The target was the YfbU family protein from Parabacteroides goldsteinii.

Target sequence: MANKTYIYNSNVNIMEDIITLTAKERLSYALQLRILEKLSPDDDTLKNLKTAIEEGYTIHYQDLFEILSNELSLEDCRFVLDVLEMYRGLIFSALQINETDIVNKVKFRGFDFNDNLEARMASYARYFVFDLRRYDEIKTNSNGDFSSHMIMQNKYQRMLSIWKEYEYMVRYHLSKEQIESILNA

Starting binder sequence: MDYFRDPYYDGFSREEQEEFFYLLLQLYRRARDEGNAAWEAAFYREAVRFLRETGMEEYRDLLAE

Modelled complex:
Amino acid sequence: MANKTYIYNSNVNIMEDIITLTAKERLSYALQLRILEKLSPDDDTLKNLKTAIEEGYTIHYQDLFEILSNELSLEDCRFVLDVLEMYRGLIFSALQINETDIVNKVKFRGFDFNDNLEARMASYARYFVFDLRRYDEIKTNSNGDFSSHMIMQNKYQRMLSIWKEYEYMVRYHLSKEQIESILNA
Amino acid sequence: MDYFRDPYYDGFSREEQEEFFYLLLQLYRRARDEGNAAWEAAFYREAVRFLRETGMEEYRDLLAE
């Protein structure tokens, strides 16, 4: 079952199917939309949304949220960051071993853009690496677009389960056998 | 926990921070000496950020050597 619209609505209560607005919220949004309309006078979407809020056309209140993607949960964000840190550990270890085939085996492949959740995970990984400019070694040792073309969640979870059993600094000084154990999880 | 900082640095003891920095320094120097510009740039930036975030700026001069 993949109907995620109402479960993953942004900062709105995900158990609610109906968007309601207080009078103060309507006033705030209407005034902000008047400003946006002046900044983008040819955008009919802004005009129509402004009218719906000002006139109280309740069925259209959900249109305020068209600019928002569903949230990526804190748990899913943590999972992506754990995967990135694991690949840092793998890459640092592989470079210390200094064998080309091992470095190639630890290229970060990303997530599956054809899966709704993994597409969000891939986008978050790209945001963290390319926009926040973290994990430059993963950027350097990756497939470039972070698109694995296959579901990776269960594989990465098995890899993390092995990698996290090591002491903190061992995670960055893995032997060839330890790297292969993680990769073959 | 602060996910906009490196999530693993907060768990390092000072000794682990030094060990981690010397690992970054080793990888940086190897890339520089081998003329691998992509790895050199990556490890330089990560080392500088690590020193700033951990408060280890006294180690900065080692990157210039």

All structures and binding changes described here were computational predictions, not experimental observations.

## Design 1: Positions 4, 45, 46 and 49

The mutations Phe4→Ile, Arg45→Lys, Glu46→Val and Arg49→Trp were together expected to hurt binding relative to the starting minibinder. That binder remained the reference, meaning the best design so far, on which each new one was built.

Lys45 kept a salt bridge to target Asp136, but Val46 could not replace the one from Glu46 to target Arg88. Ile4 lost a backbone hydrogen bond to target Arg134, and binder Asp6 and Glu53 also lost their salt bridges. The thinner polar network was a plausible cause, although no single mutation could be blamed.

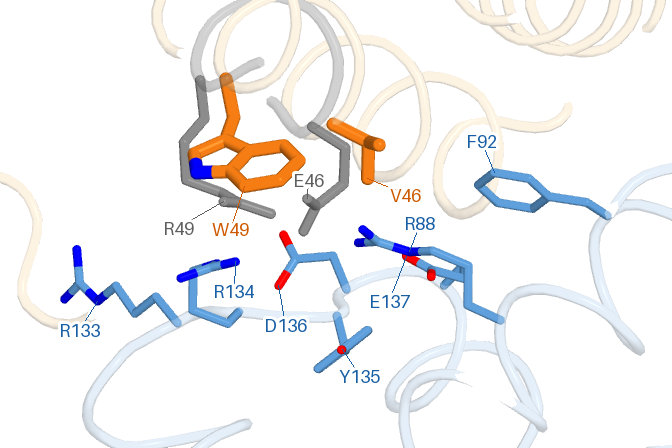
Glu46→Val and Arg49→Trp, with old side chains in gray, new ones in orange, and target residues including Arg88 and Arg134 in blue. Only one of the repeated predictions is pictured each time, with dashes for its possible hydrogen bonds; the text counts only contacts that most of the models share.

## Design 2: Position 34

Glu34→Gln, in the binder's first helix, was predicted to be tolerated. The glutamate had no lasting contact with the target, and the glutamine only grazed target Asn98, so the charge seemed to matter little. Like every mutation that brought no gain, it was not carried forward.

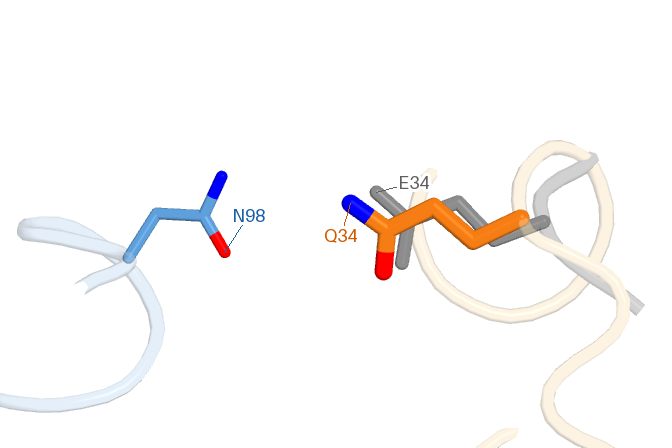
Glu34→Gln beside target Asn98.

## Design 3: Positions 9, 20, 23 and 42

With Tyr9→Ala, Phe20→Ile, Leu23→Phe and Ala42→Ile, the design was far less likely to bind, by the model. In the reference, binder Phe20 and Leu23 had both rested against target Phe92, Ala42 had lain against target Asp136, and Tyr9 had brushed target Arg88. The mutant could not be placed reliably on the target, so its contacts were unknown. Reshaping several side chains at once may have spoiled the fit.

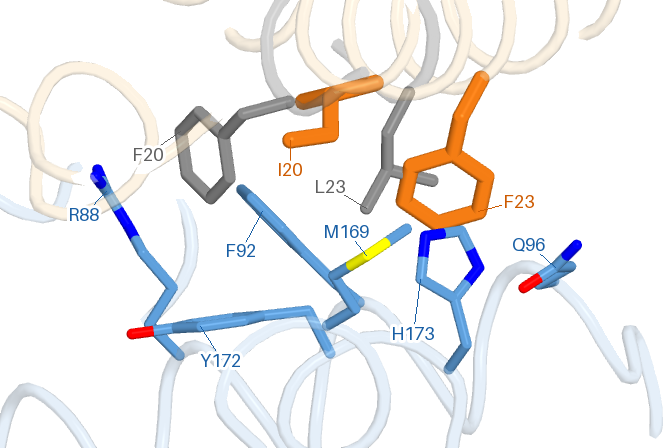
Leu23→Phe and Phe20→Ile, with target Phe92, Gln96, Met169 and Tyr172.

## Design 4: Position 46

The charge reversal Glu46→Arg, in the second helix, was predicted to diminish binding. Glu46 had paired with target Arg88 and formed hydrogen bonds to the backbone of target Tyr135 and Asp136. Arginine gave up these interactions and put a positive charge next to Arg88. Although target Asp136 and Glu137 were close by, the site appeared to prefer an acidic partner.

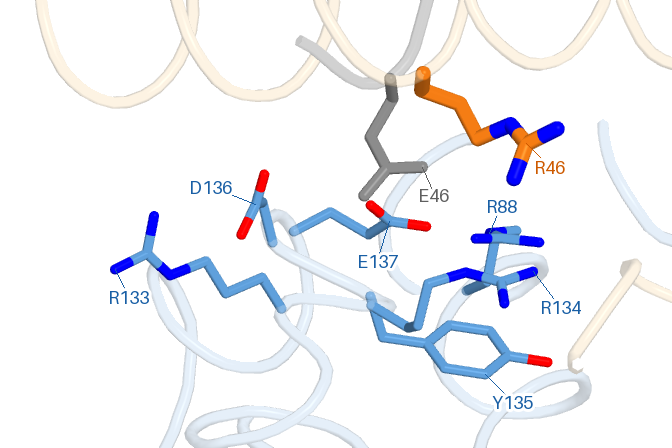
Glu46→Arg among target Arg88, Tyr135, Asp136 and Glu137.

## Design 5: Position 45

Arg45→Ile left predicted binding essentially unchanged. The arginine's salt bridge to target Asp136 gave way to a glancing contact. That ion pair was apparently dispensable, perhaps because its attraction did little more than repay the cost of drawing charged groups away from water.

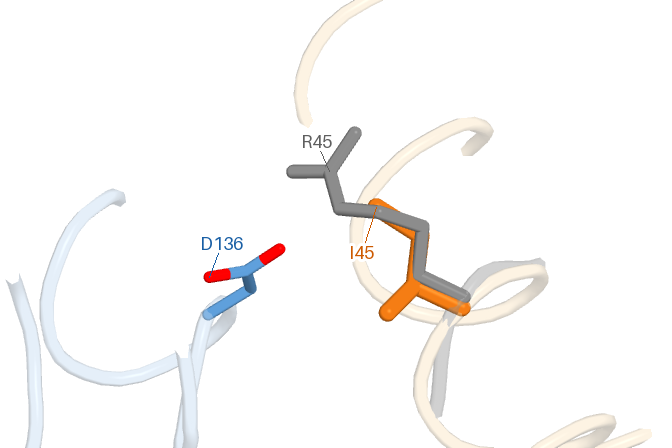
Arg45→Ile next to target Asp136.

## Design 6: Position 53

The calculation neither favored nor disfavored Glu53→Asp. Shorter by a methylene group, this second-helix side chain no longer formed a salt bridge with target Arg134, and binder Asp6 also lost its bridge to target Arg88. Neither pairing seemed essential.

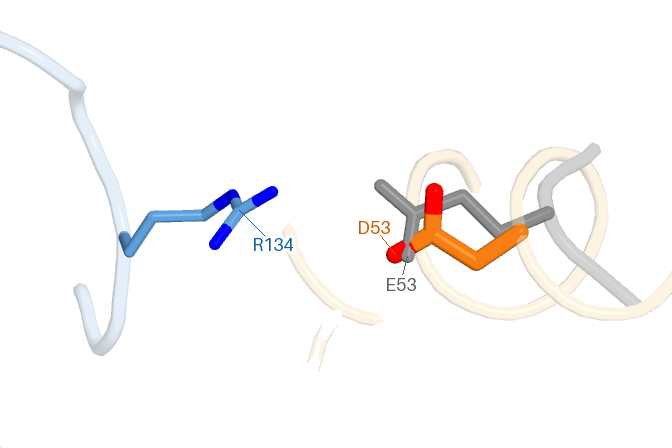
Glu53→Asp near target Arg134.

## Design 7: Position 20

Phe20→Val was predicted to be damaging. From the first helix, the phenyl ring had reached a hydrophobic patch formed by target Phe92, Met169 and Tyr172, whereas valine only skimmed Met169. Being nonpolar was apparently not enough, and the position seemed to need a side chain large enough to span the patch.

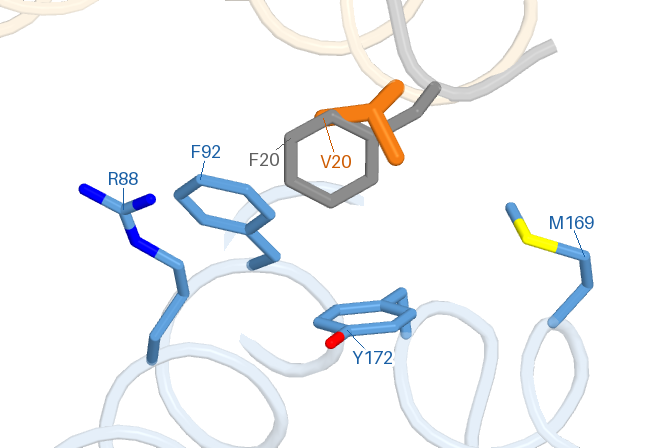
Phe20→Val facing target Phe92, Met169 and Tyr172.

## Design 8: Positions 3, 4, 8 and 46

The combination of Tyr3→Phe, Phe4→Asp, Tyr8→Phe and Glu46→Ser was disfavored by the calculation. In the binder's N-terminal loop, position 3 stayed out of contact, Asp4 disengaged, and Phe8 lacked the hydrogen bond that tyrosine had made to target Asp82. Ser46 formed a hydrogen bond to target Glu137 but had no salt bridge to Arg88. The result fitted a need for Glu46, although the loop mutations could also have contributed.

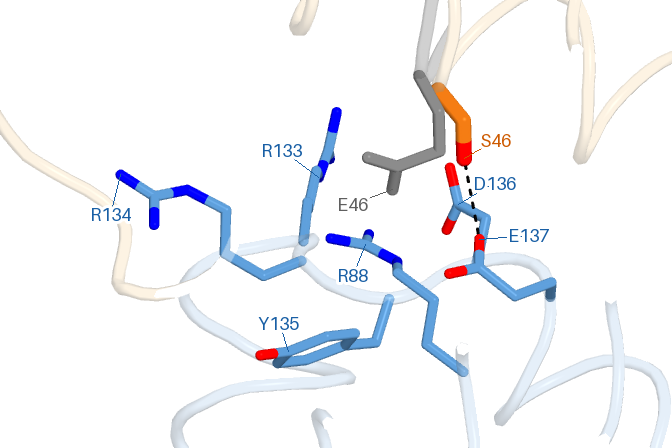
Glu46→Ser, with target Arg88, Asp136 and Glu137.

## Design 9: Position 4

Phe4→Glu was predicted to be tolerated. The phenylalanine had leaned on target Leu132 and made a backbone hydrogen bond to target Arg134, while the glutamate found no regular partner. Those loop contacts therefore seemed to contribute little in the starting binder.

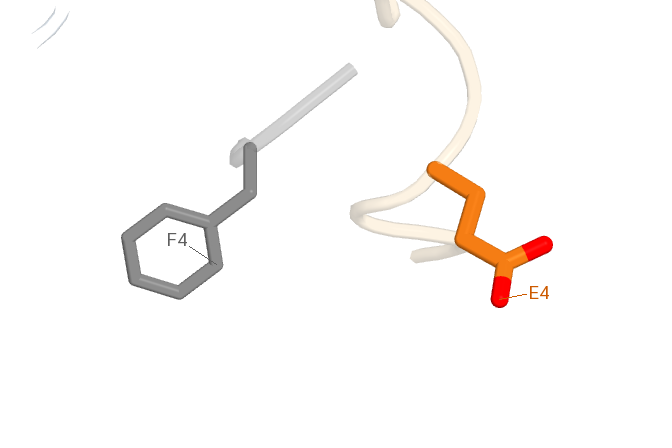
Phe4→Glu, with the old binder superimposed on the new pose.

## Design 10: Position 43

Phe43→Tyr was expected to hurt binding severely. This second-helix ring had nestled against target Phe92, Leu95 and Glu137, and with a hydroxyl added, no trustworthy arrangement of the complex emerged. A snug, largely nonpolar site might have offered that group neither room nor a suitable hydrogen-bond partner.

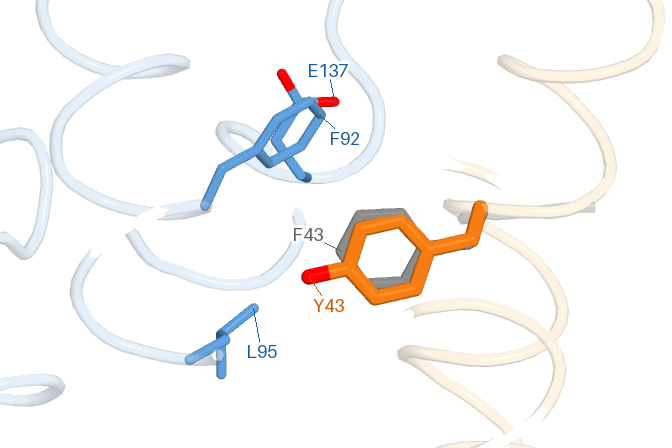
Phe43→Tyr among target Phe92, Leu95 and Glu137.

## Design 11: Position 7

Pro7→Tyr was predicted to boost binding, and this design became the reference. Proline had made no consistent contact, whereas tyrosine formed a hydrogen bond to target Asp82. Elsewhere in the loop, binder Phe4 settled against target Phe128, and Asp6 lost both its salt bridge to target Arg88 and its unfavorable proximity to Glu85. The gain may have come from the new bond, from freeing the backbone of proline's constraint, or both.

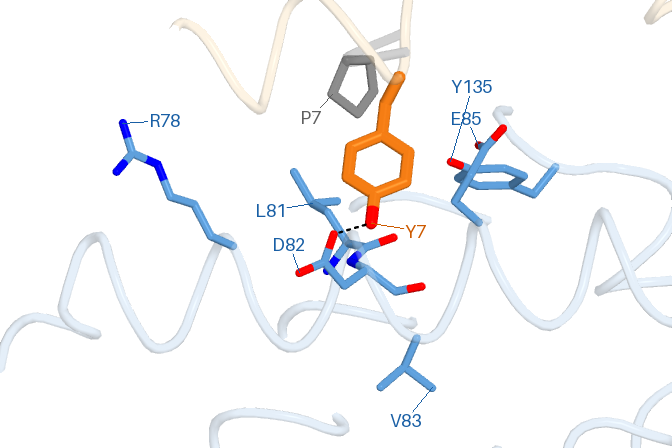
Pro7→Tyr, with target Arg78, Leu81, Asp82 and Glu85.

## Design 12: Position 42

Ala42→Gly was expected neither to help nor to hurt relative to the new reference. Removing the methyl group loosened the contact with target Asp136, and binder Tyr3 lost a contact it had been making with target Arg78. Both appeared to be minor parts of the interface, and alanine was retained.

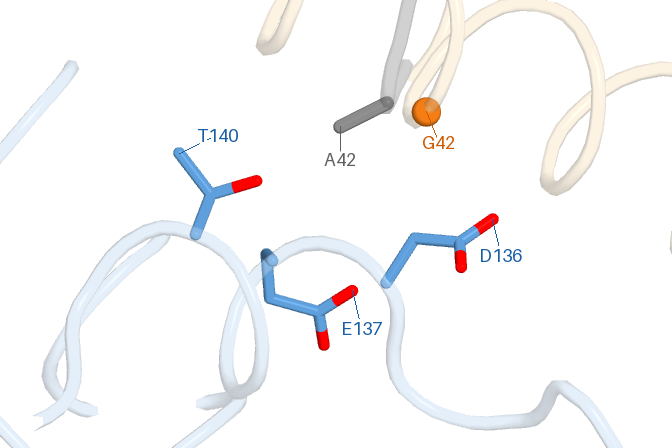
Ala42→Gly opposite target Asp136, Glu137 and Thr140.

## Design 13: Position 19

With Glu19→Gln, the binder was about as likely to bind as the reference, by the model. Either side chain lay against target Met169, which suggested that this first-helix contact depended more on their similar shape than on charge. The reference kept its glutamate.

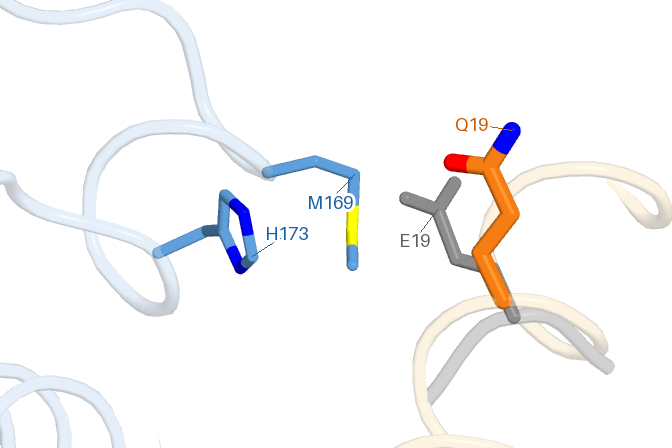
Glu19→Gln beside target Met169 and His173.

## Design 14: Position 43

Phe43→Asp was predicted to be highly damaging. In place of the ring's close fit against target Phe92 and Leu95, the short aspartate made only a faint contact with Phe92. Taken with the tyrosine result, this suggested that the site needed nonpolar bulk and accommodated polar groups poorly.

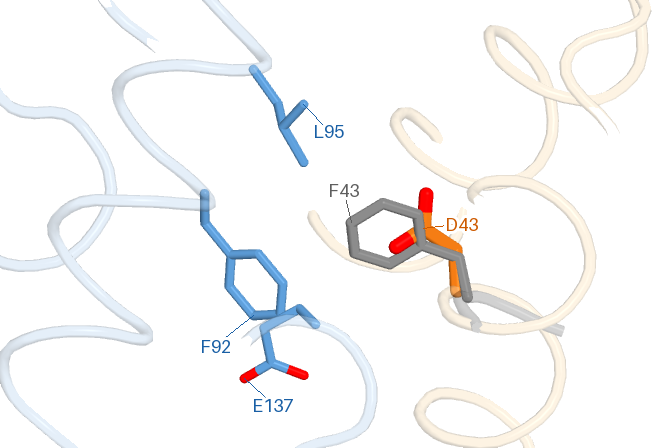
Phe43→Asp, with target Phe92, Leu95 and Glu137.

## Design 15: Positions 8, 12, 20 and 45

Together, Tyr8→His, Phe12→Trp, Phe20→Tyr and Arg45→Val were predicted to be advantageous, and all four passed into the reference. Binder Tyr8 had no longer engaged the target once Tyr7 was present, but His8 lay against target Glu85 and formed a hydrogen bond to Tyr135. Trp12 met target Tyr168, and Tyr20 kept a ring against target Phe92 and Tyr172, although both positions lost contact with Met169.

Val45 gave up the salt bridge to target Asp136 but also removed a positive charge from beside target Arg133. Better loop contacts and less repulsion were both possible explanations, and the credit could not be assigned to any one mutation.

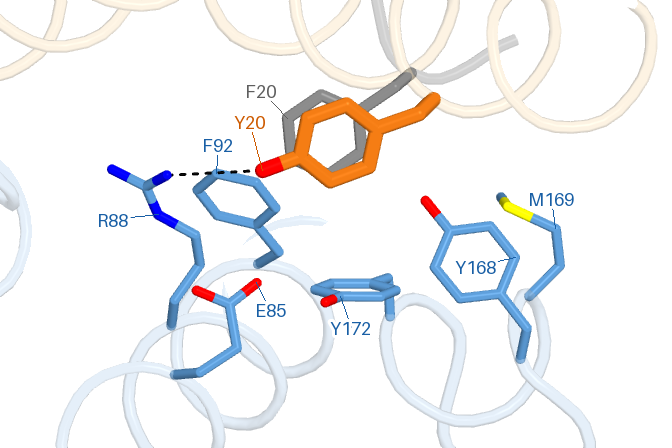
Phe20→Tyr, with target Phe92, Tyr168, Met169 and Tyr172.

## Design 16: Position 3

Tyr3→Glu was expected to help and was carried forward. In the preceding reference the tyrosine had touched target Phe128, yet the glutamate had no persistent partner, so its own contacts did not explain the gain. The effect may have been indirect, since binder Phe4 traded its packing against target Arg134 and Tyr135 for contact with Leu81 and a backbone hydrogen bond to Arg134.

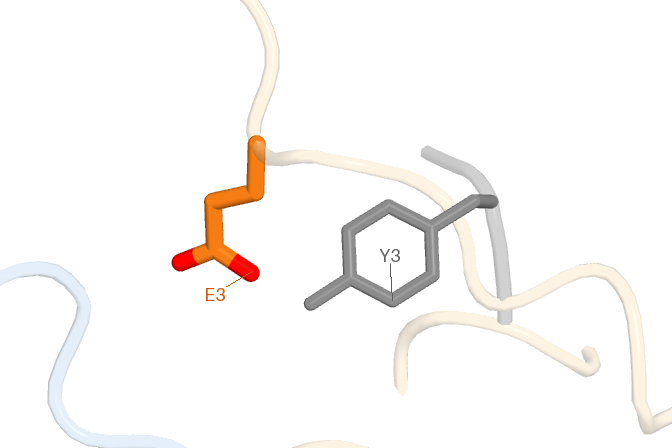
Tyr3→Glu, with the old binder overlaid on the new pose.

## Design 17: Position 6

The calculation strongly disfavored Asp6→Glu. In the reference, the aspartate formed a salt bridge with target Arg134 despite lying near Glu85. Glutamate held no stable contact, and its neighbors suffered too: binder Phe4 and Tyr7 lost hydrogen bonds to target Arg134 and Arg78, respectively, and His8 came away from target Leu81. With the charge unchanged, the extra length seemed to have unsettled the loop.

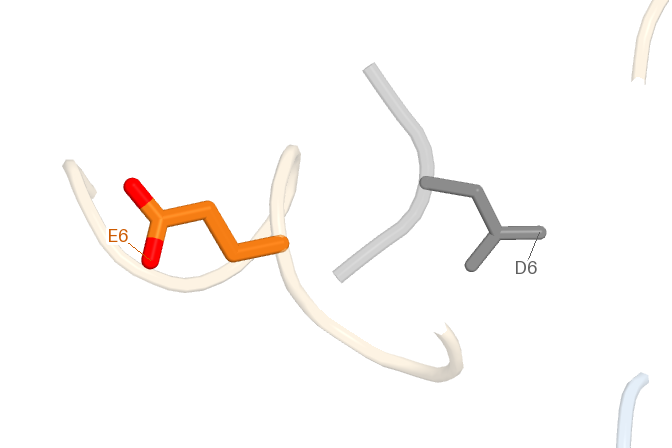
Asp6→Glu, with the old binder aligned to the new pose.

## Design 18: Position 9

Tyr9→Trp was predicted to diminish binding sharply. Tyrosine had only brushed target Arg88 and tryptophan stayed out of contact, so direct interactions explained little. However, binder Phe4, Tyr7 and His8 lost the same contacts as in the previous design, although Tyr7 gained packing against target Asp82. Tyr9 may have helped hold the loop in shape.

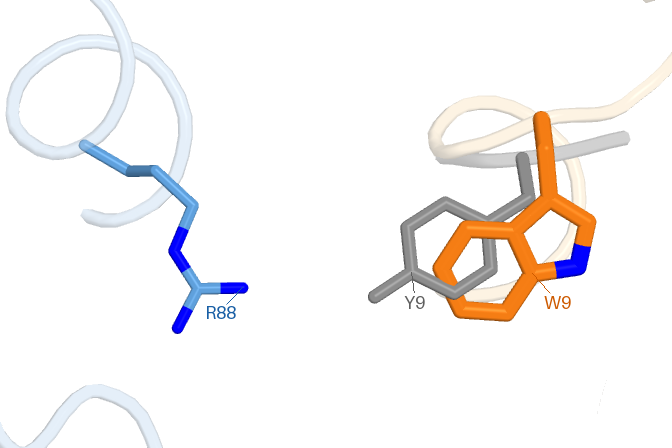
Tyr9→Trp, with target Arg88.

## What the predictions favored

Design 16 was the best overall and was far more likely to bind than the starting binder, by the model, with a confidently predicted interface. It carried Tyr3→Glu, Pro7→Tyr, Tyr8→His, Phe12→Trp, Phe20→Tyr and Arg45→Val.

Final binder sequence: MDEFRDYHYDGWSREEQEEYFYLLLQLYRRARDEGNAAWEAAFYVEAVRFLRETGMEEYRDLLAE

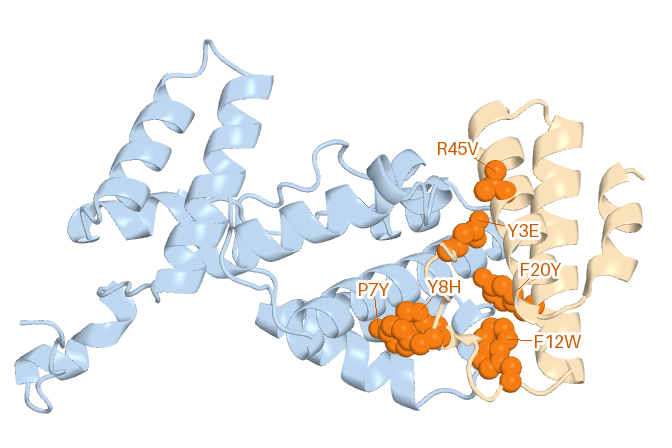
The final complex, with the target in pale blue, the binder in pale orange, and side chains that differ from the start as orange spheres.

The predictions favored a binder that covered target Phe92 and its neighbors with large, mostly nonpolar side chains. This meant phenylalanine at binder position 43, where neither tyrosine nor aspartate served, and an aromatic ring rather than a small branched residue at position 20. Binder Trp12, Leu23, Leu24, Leu27 and Trp39 completed the hydrophobic face, although none was tested alone.

Among the charged helix positions, the calculation favored keeping Glu46 opposite target Arg88, since every design that replaced it fared worse. The salt bridges from binder positions 45 and 53 appeared expendable, as did the charges at 19 and 34.

In the N-terminal loop, the predictions favored Tyr7 bonded to target Asp82 and glutamate at position 3, with His8 as part of a favorable group of mutations. Once that loop lay along target Arg78, Leu81 and Asp82, they favored preserving binder Asp6 and Tyr9 and avoiding even conservative increases in size at either position.